The site on bacterial tRNA (cytidine(34)-2'-O)-methyltransferase poses a mixed chemical problem. Strand, helix and loop meet there, placing hydrophobic side chains among charged ones, so a binder has to cover nonpolar surface while compensating the polar groups it takes out of water. The designs compared here are variants of a 63-residue minibinder. All structures and binding effects are predicted by computation, and none is measured.

Target sequence: MIDIVLYQPEIPPNTGNVMRLCANTGARLHLVRPLGFQLTDRAMIRAGLDYRELATVCVHDDWPACTAALGSRRMFAASTRGTMHYADVSYARDDVLLFGSETRGLPSPILESLPADRLIRIPMCAGSRSINLSNSVAVILYEAWRQFGFDGAHHPFGASG

Starting binder, the initial working design: MKDYLDVTEYETLEEEIAAAVAFFREQGVENPDARIRFAIDLEDGSAYVVLPEDLDAFKRRLQ

Here is the predicted structure of the unmutated complex.
């Protein structure tokens, strides 16, 4: 499946939502420190769910540690500076999707380290500003999963599952 | 002995990581800081640290 990297995320509910997205899709989540919150922060959880859900996450001390762990895998950075539409990419399993912090985005050195065809964006209507971090992850992650034929998804048509 | 560490009661991420690294290092795991994974119960906020090879088995035990 896909690996998702959140670079120095700041807002607990956004990361909580991304954890849920990764659990729902089988994507693997990576967080690059520093974080603006604790992993046990109550704002990351949604009480009253009818089911138990374990989200798994790898926490990296810094960007070099993260890139060392990911190795030579293709990396696509979501950025308003990107000239490639996210849906024009042909995704492959084990591709990495990289997202910046809510207030600062990705540092220029990180963006400049990637080829131009690895900088992707979500199209928006004129005059729109930015898309919430967790919504951006959902849009791009589900496009990649769509390209994989949603393999691994529960299909209620043949079995109740 | 244990293949996981419950870190729910620590106050900071730094303390959680330090405790997990010490726990796995004592068991002979090399470079545990590069290998540990967090598993977080999204219902109640319980947090655990597990090695990648034990993660699937750990998830099954909690289901």
């Amino acid at each position: 499946m896909i690996d998702i990297v959140l670079y120095q995320p700041e807002i607990p509910p956004n990361t909580g939502n991304v954890m849920r997205l990764c659990a729902n899709t089988g994507a693997r989540l990576h967080l690059v420190r520093p974080l603006g919150f604790q992993l046990t922060d109550r704002a990351m959880i949604r009480a009253g769910l009818d089911y138990r859900e374990l989200a798994t996450v790898c926490v990296h001390d810094d960007w070099p540690a993260c890139t060392a762990a990911l190795g030579s895998r293709r990396m696509f950075a979501a950025s308003t500076r990107g000239t490639m539409h996210y849906a024009d990419v042909s995704y492959a399993r084990d591709d990495v999707l990289l997202f910046g912090s809510e207030t600062r985005g990705l540092p220029s050195p990180i963006l400049e380290s990637l080829p131009a065809d690895r900088l992707i964006r979500i199209p928006m209507c004129a005059g729109s500003r930015s898309i919430n971090l967790s919504n951006s992850v959902a849009v791009i992650l589900y496009e990649a999963w769509r390209q994989f034929g949603f393999d691994g998804a529960h299909h209620p048509f043949g079995a109740s599952g | 002995m244990k293949d996981y560490l419950d870190v729910t009661e620590y106050e900071t991420l730094e303390e959680e990581i330090a405790a997990a690294v010490a726990f796995f290092r004592e068991q002979g795991v090399e470079n545990p800081d590069a290998r540990i994974r967090f598993a977080i119960d999204l219902e109640d906020g319980s947090a655990y640290v597990v090695l990648p090879e034990d993660l699937d088995a750990f998830k099954r035990r909690l289901q």

The first mutant, E14→D, shortens an acidic side chain in the binder's first helix that only grazes target R33. Predicted affinity after this substitution is improved. D14 forms a salt bridge with target R33, while binder I17 loses its packing there. The shorter side chain probably positions the carboxylate better, and D14 is carried forward.

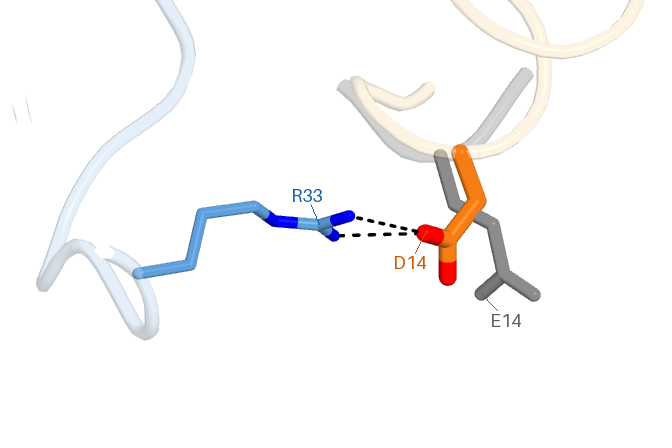
E14→D beside target R33, with the old side chain in gray, the new one in orange and the target in blue. These views use one predicted model apiece and draw its polar contacts as dashes; the description keeps to bonds found in a majority of the models.

L42→T + L55→A replaces two binder leucines. Loop residue L42 rests against target M19, R20, E53 and A55, and L55, in the second helix, meets target T56. The pair greatly weakens predicted affinity and leaves no reliable binding mode. Lost hydrophobic contact is a likely cause, though the two effects cannot be separated.

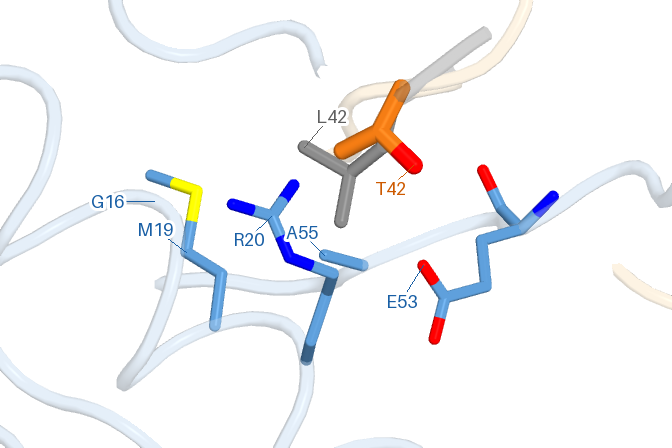
L42→T overlaid on the working design's pose, with target M19, R20, E53 and A55.

Q63→Y puts an aromatic ring at the binder's C-terminus, where glutamine brushes target L54. For this mutant, modelled binding is about steady. Y63 lies against target R52 and L54, but binder L62 loses its contact with L54. One contact seems to be traded for another, and Q63 stays.

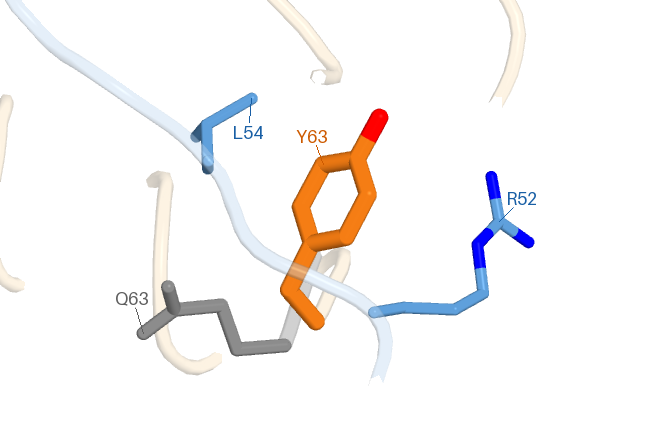
Q63→Y with target R52 and L54.

D14→E + I17→Q alters the salt bridge to target R33 and an isoleucine that lightly touches the same arginine. Computed affinity after these substitutions is sharply reduced, and the binder cannot be placed with confidence. Because E14 merely restores the starting residue, suspicion falls on Q17, which may disturb nonpolar packing around the first helix.

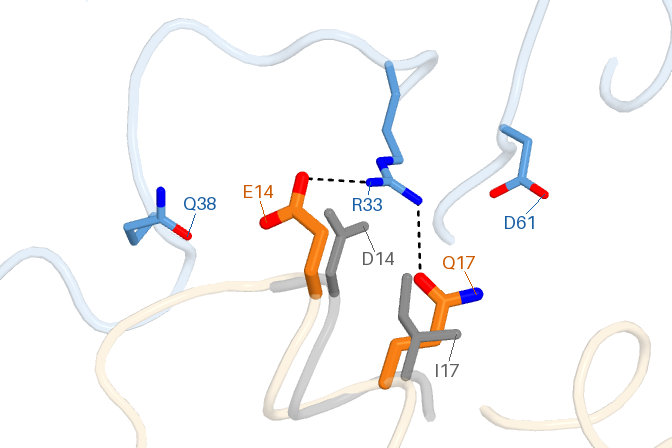
D14→E + I17→Q with target R33, Q38 and D61.

D14→Y exchanges the aspartate paired with target R33 for a neutral ring. The change is predicted to weaken affinity severely, with no dependable pose. Tyrosine cannot form the salt bridge, but the starting glutamate also lacks it, so the added bulk may contribute as well.

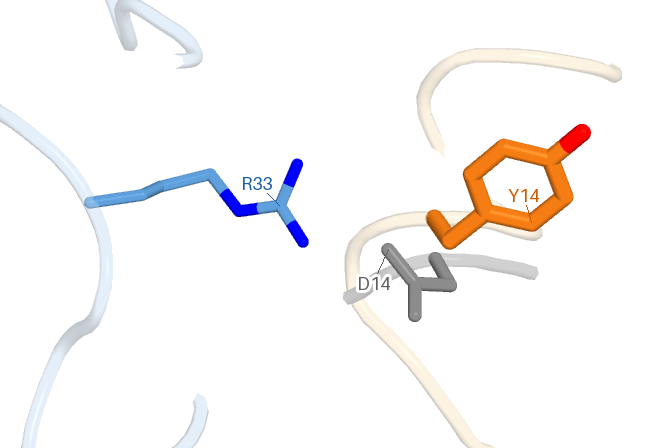
D14→Y with target R33.

E43→H + K59→E changes a loop glutamate that skims target I45, L49, Y51 and R52, and a second-helix lysine lying against target L54 and T56. For this pair, expected binding is much lower. The bound arrangement is uncertain, so contacts cannot show which change of charge matters.

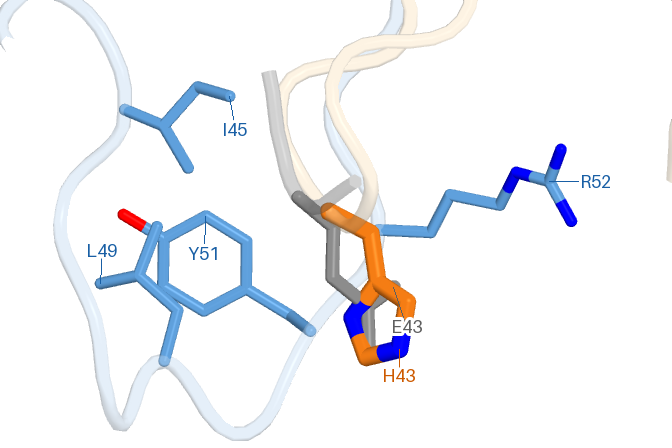
E43→H superimposed on the working design's pose, with target I45, L49, Y51 and R52.

A39→R introduces a long, charged side chain into the binder's first strand, where alanine contacts target L54. Predicted affinity after the substitution is greatly reduced, and no well-defined complex emerges. Arginine may crowd the paired strands of binder and target, or bury a charge without a partner.

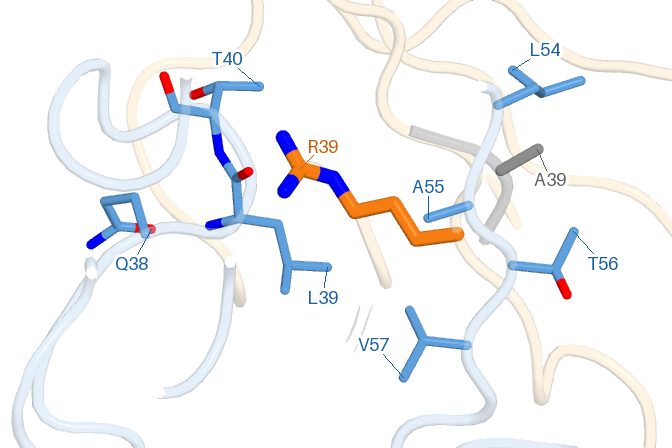
A39→R overlaid on the working design's pose, with target L39, T40, L54, A55 and T56.

L13→G + F38→S removes two large hydrophobic side chains. Binder L13 contacts target R33, L35 and L39 and makes a backbone hydrogen bond to Q38. Binder F38 covers target L39 and V59 and pairs with the backbone of V57. Together the substitutions markedly weaken computed affinity and leave the pose unresolved. Lost packing is plausible, as is a helix loosened by glycine, but neither is isolated.

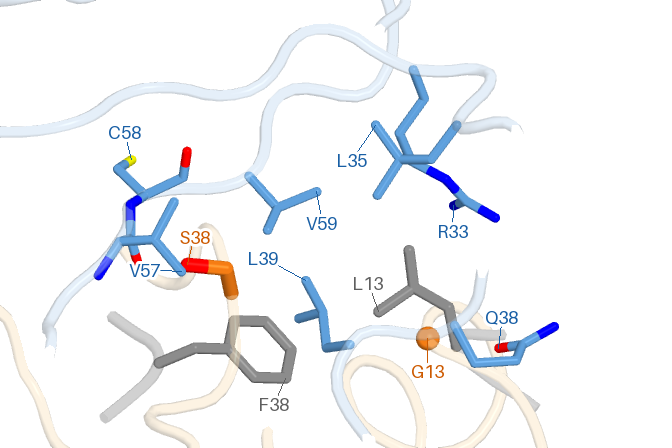
L13→G + F38→S placed on the working design's pose, with target R33, L35, L39, V57 and V59.

D41→Y + E43→W turns two acidic residues aromatic. Binder D41 forms a salt bridge with target R52 and contacts L54, while binder E43 sits loosely by the target loop bearing R52. For this mutant, modelled binding is far lower, with no trustworthy pose. Either the lost charge pairing or the bulk of the rings could be responsible.

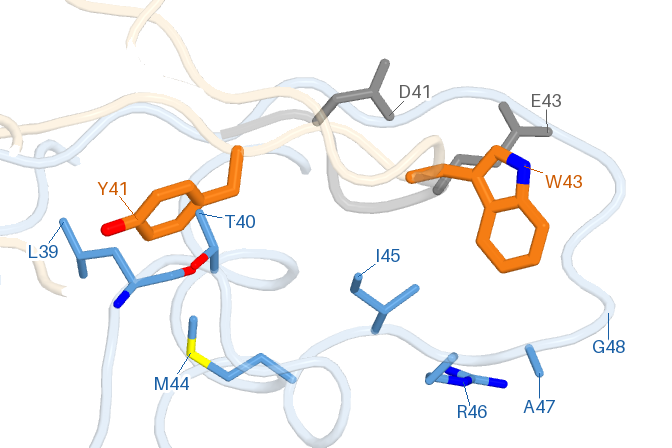
D41→Y + E43→W overlaid on the working design's pose, with target L39, T40, M44, I45 and R46.

L13→E places a carboxylate where leucine meets target R33, L35 and L39. Expected affinity after this single substitution is heavily reduced, and the binder has no settled placement. Any attraction to the arginine apparently fails to offset putting a charge against the target's leucines.

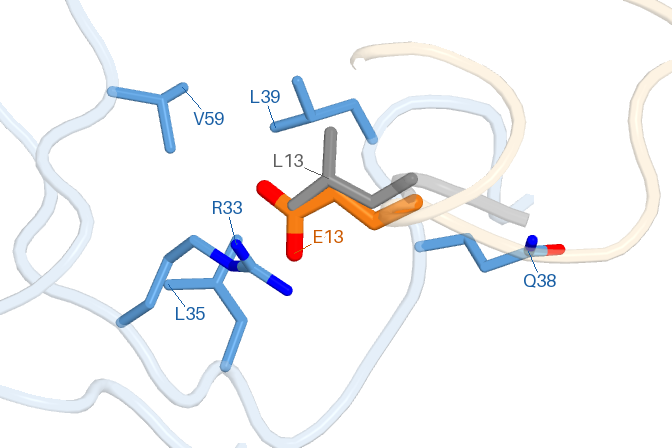
L13→E with target R33, L35, Q38, L39 and V59.

L42→S substitutes a small, polar residue for the leucine lodged against target M19, R20, E53 and A55. This alone greatly weakens predicted affinity, and no reliable pose remains. Serine could still make the backbone hydrogen bond that leucine makes with target E53, so the nonpolar side chain is probably what is missed.

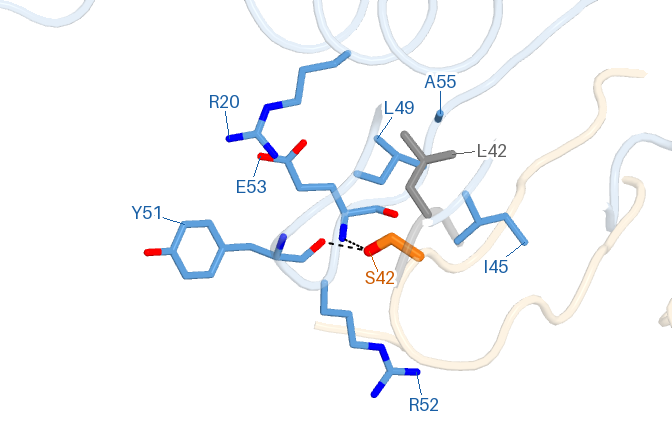
L42→S with target R20, R52, E53 and A55 among the surrounding residues.

D33→R reverses the charge of a binder loop residue that has no persistent contact with the target. For this mutant, computed binding is much higher. The arginine forms a salt bridge with target D61 and a hydrogen bond to the backbone of target V59. Its reach and positive charge appear to extend the interface along the target strand, and it joins D14 in the working design.

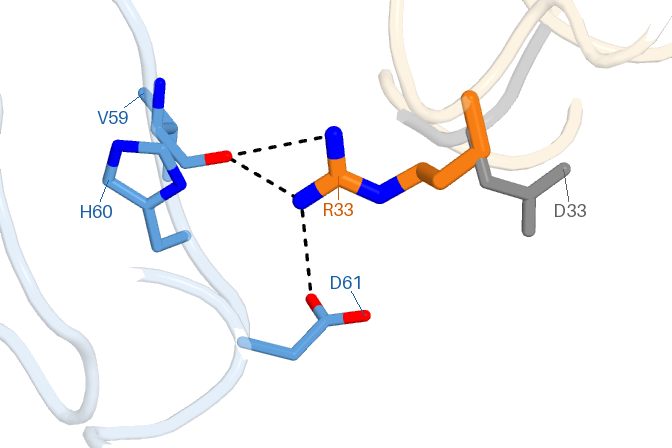
Binder D33→R with target V59, H60 and D61.

L62→Q makes polar a second-helix residue that leans on target L54. Predicted affinity after the substitution is essentially unchanged. Glutamine keeps the contact, which suggests that this position does not strictly need a hydrophobic side chain. The working design retains L62.

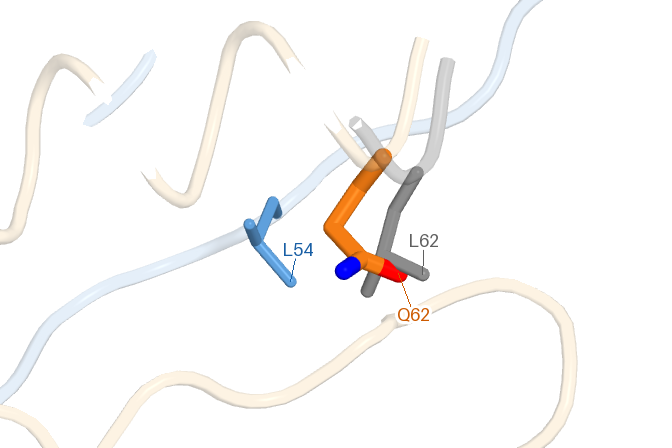
L62→Q with target L54.

A39→I + A47→I enlarges two strand alanines that make only glancing contact in the working design, A39 with target A55 and T56, and A47 with target T40. The pair improves modelled affinity. Binder I39 packs against target L54, and I47 against target L39 and T40. Binder L62 also gains a backbone hydrogen bond to target R52, while binder F58 loses contact with target L54. Better filling of the interface is the likely reason, although neither substitution is tested alone. Both are kept.

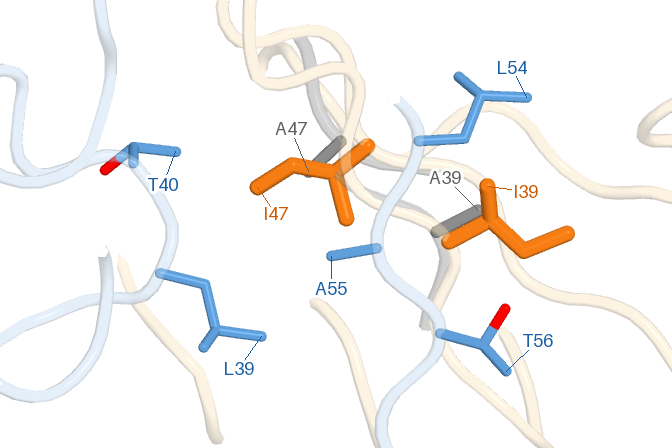
A39→I + A47→I with target L39, T40, L54, A55 and T56.

I39→V + L55→Y trims the binder side chain on target L54 and enlarges the one on target T56. For this pair, expected binding is lower. Both new residues keep the same partners, so the contacts do not explain the decline.

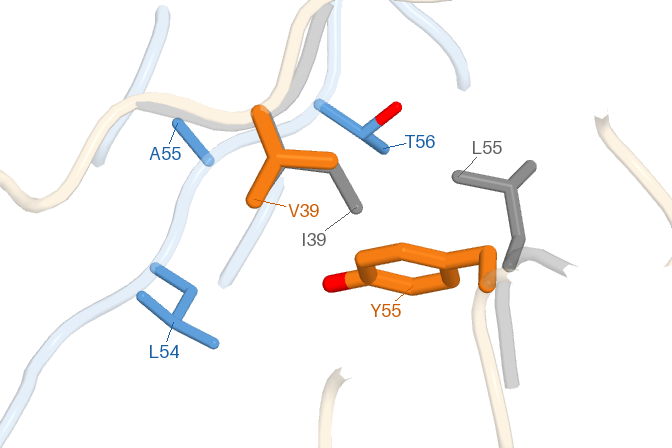
I39→V + L55→Y with target L54, A55 and T56.

R33→E + L42→T changes the binder arginine that engages target V59 and D61, along with the leucine against target M19, R20, E53 and A55. Computed affinity after these substitutions is greatly reduced. E33 makes no lasting contact and may be repelled by target D61. T42 hydrogen-bonds to the backbone of target E53 but lacks the leucine's packing. Both losses probably contribute.

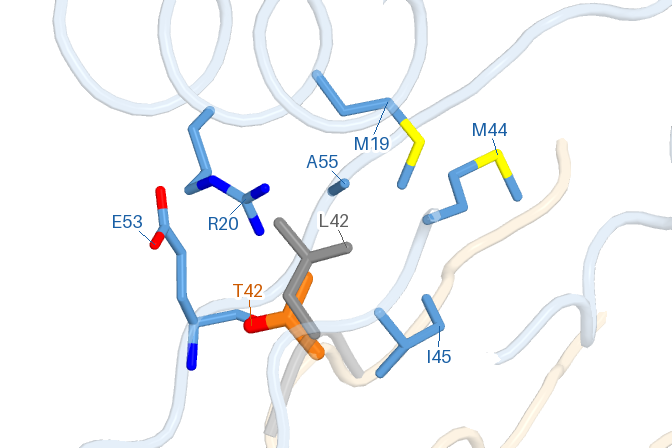
L42→T with target M19, R20, M44, I45, E53 and A55.

T12→Y adds a ring just before the binder's first helix, where threonine makes slight contact with target Q38. The substitution strongly weakens predicted affinity and leaves the pose in doubt. So marginal a contact does not explain this, but threonines often cap the start of a helix, and tyrosine may fail in that role.

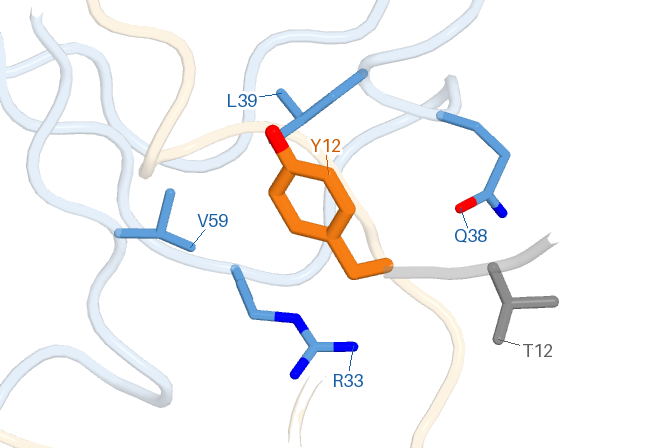
T12→Y superimposed on the working design's pose, with target R33, Q38, L39 and V59.

I47→F enlarges the second-strand residue that sits against target L39 and T40. For this mutant, modelled binding is far lower. Phenylalanine touches the same residues, so the contacts give no clear cause. The rigid ring may not fit a space that accommodates alanine or isoleucine.

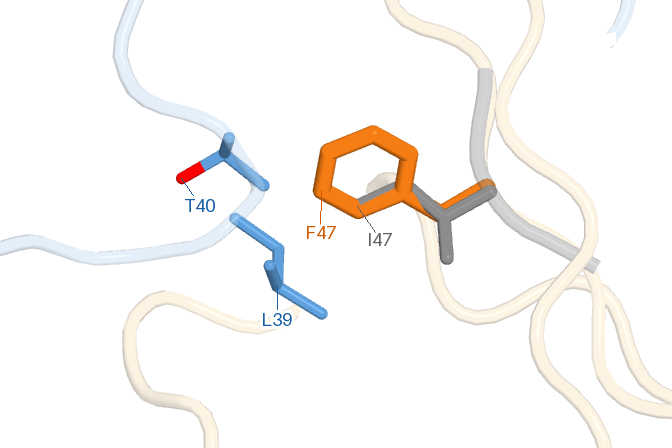
I47→F with target L39 and T40.

E11→D + F38→K shortens a loop residue that grazes target Q38 and replaces the ring covering target L39 and V59. Predicted affinity after the pair is sharply reduced. D11 and K38 keep their predecessors' contacts, including the backbone bond to target V57, but binder L13 no longer packs against target L39. A charge on this hydrophobic patch is the likelier cause, though it is not isolated.

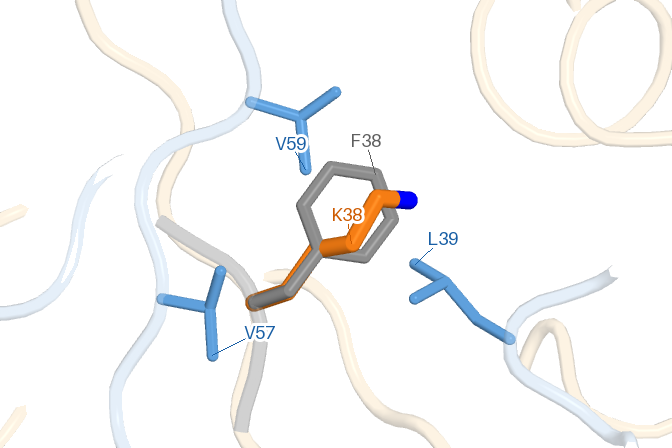
F38→K with target L39, V57 and V59.

The best design overall carries E14→D + D33→R + A39→I + A47→I. It is predicted to bind far better than the starting binder, with a confidently modelled interface.

Final sequence: MKDYLDVTEYETLDEEIAAAVAFFREQGVENPRARIRFIIDLEDGSIYVVLPEDLDAFKRRLQ

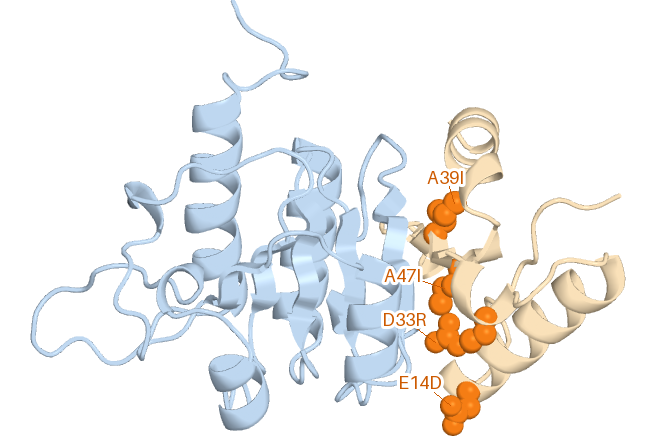
The final complex, with the target in pale blue, the binder in pale orange and the side chains that differ from the start as orange spheres.

The predictions favor a binder that pairs with the target's strand, through backbone hydrogen bonds from binder F38, I40 and L42 to target V57, A55 and E53, and surrounds that pairing with fitted hydrophobic side chains. Binder L13, F38, I40 and I47 gather around target L39, while I40 and L42 cover target M19. Single substitutions support leucine at binder positions 13 and 42, and isoleucines at 39 and 47 are favored as a pair. The evidence for F38 and for a nonpolar residue at 17 is less direct.

Around this core, the predictions favor complementary charges: aspartate at binder position 14 for target R33, arginine at 33 for target D61, and probably aspartate at 41 for target R52. The binder's C-terminus is more permissive, accepting glutamine at 62 or tyrosine at 63. The changes to avoid, by the same predictions, are charge at 13 or 39 and probably at 38, small polar residues at 42, and aromatic rings at 12, 14 or 47.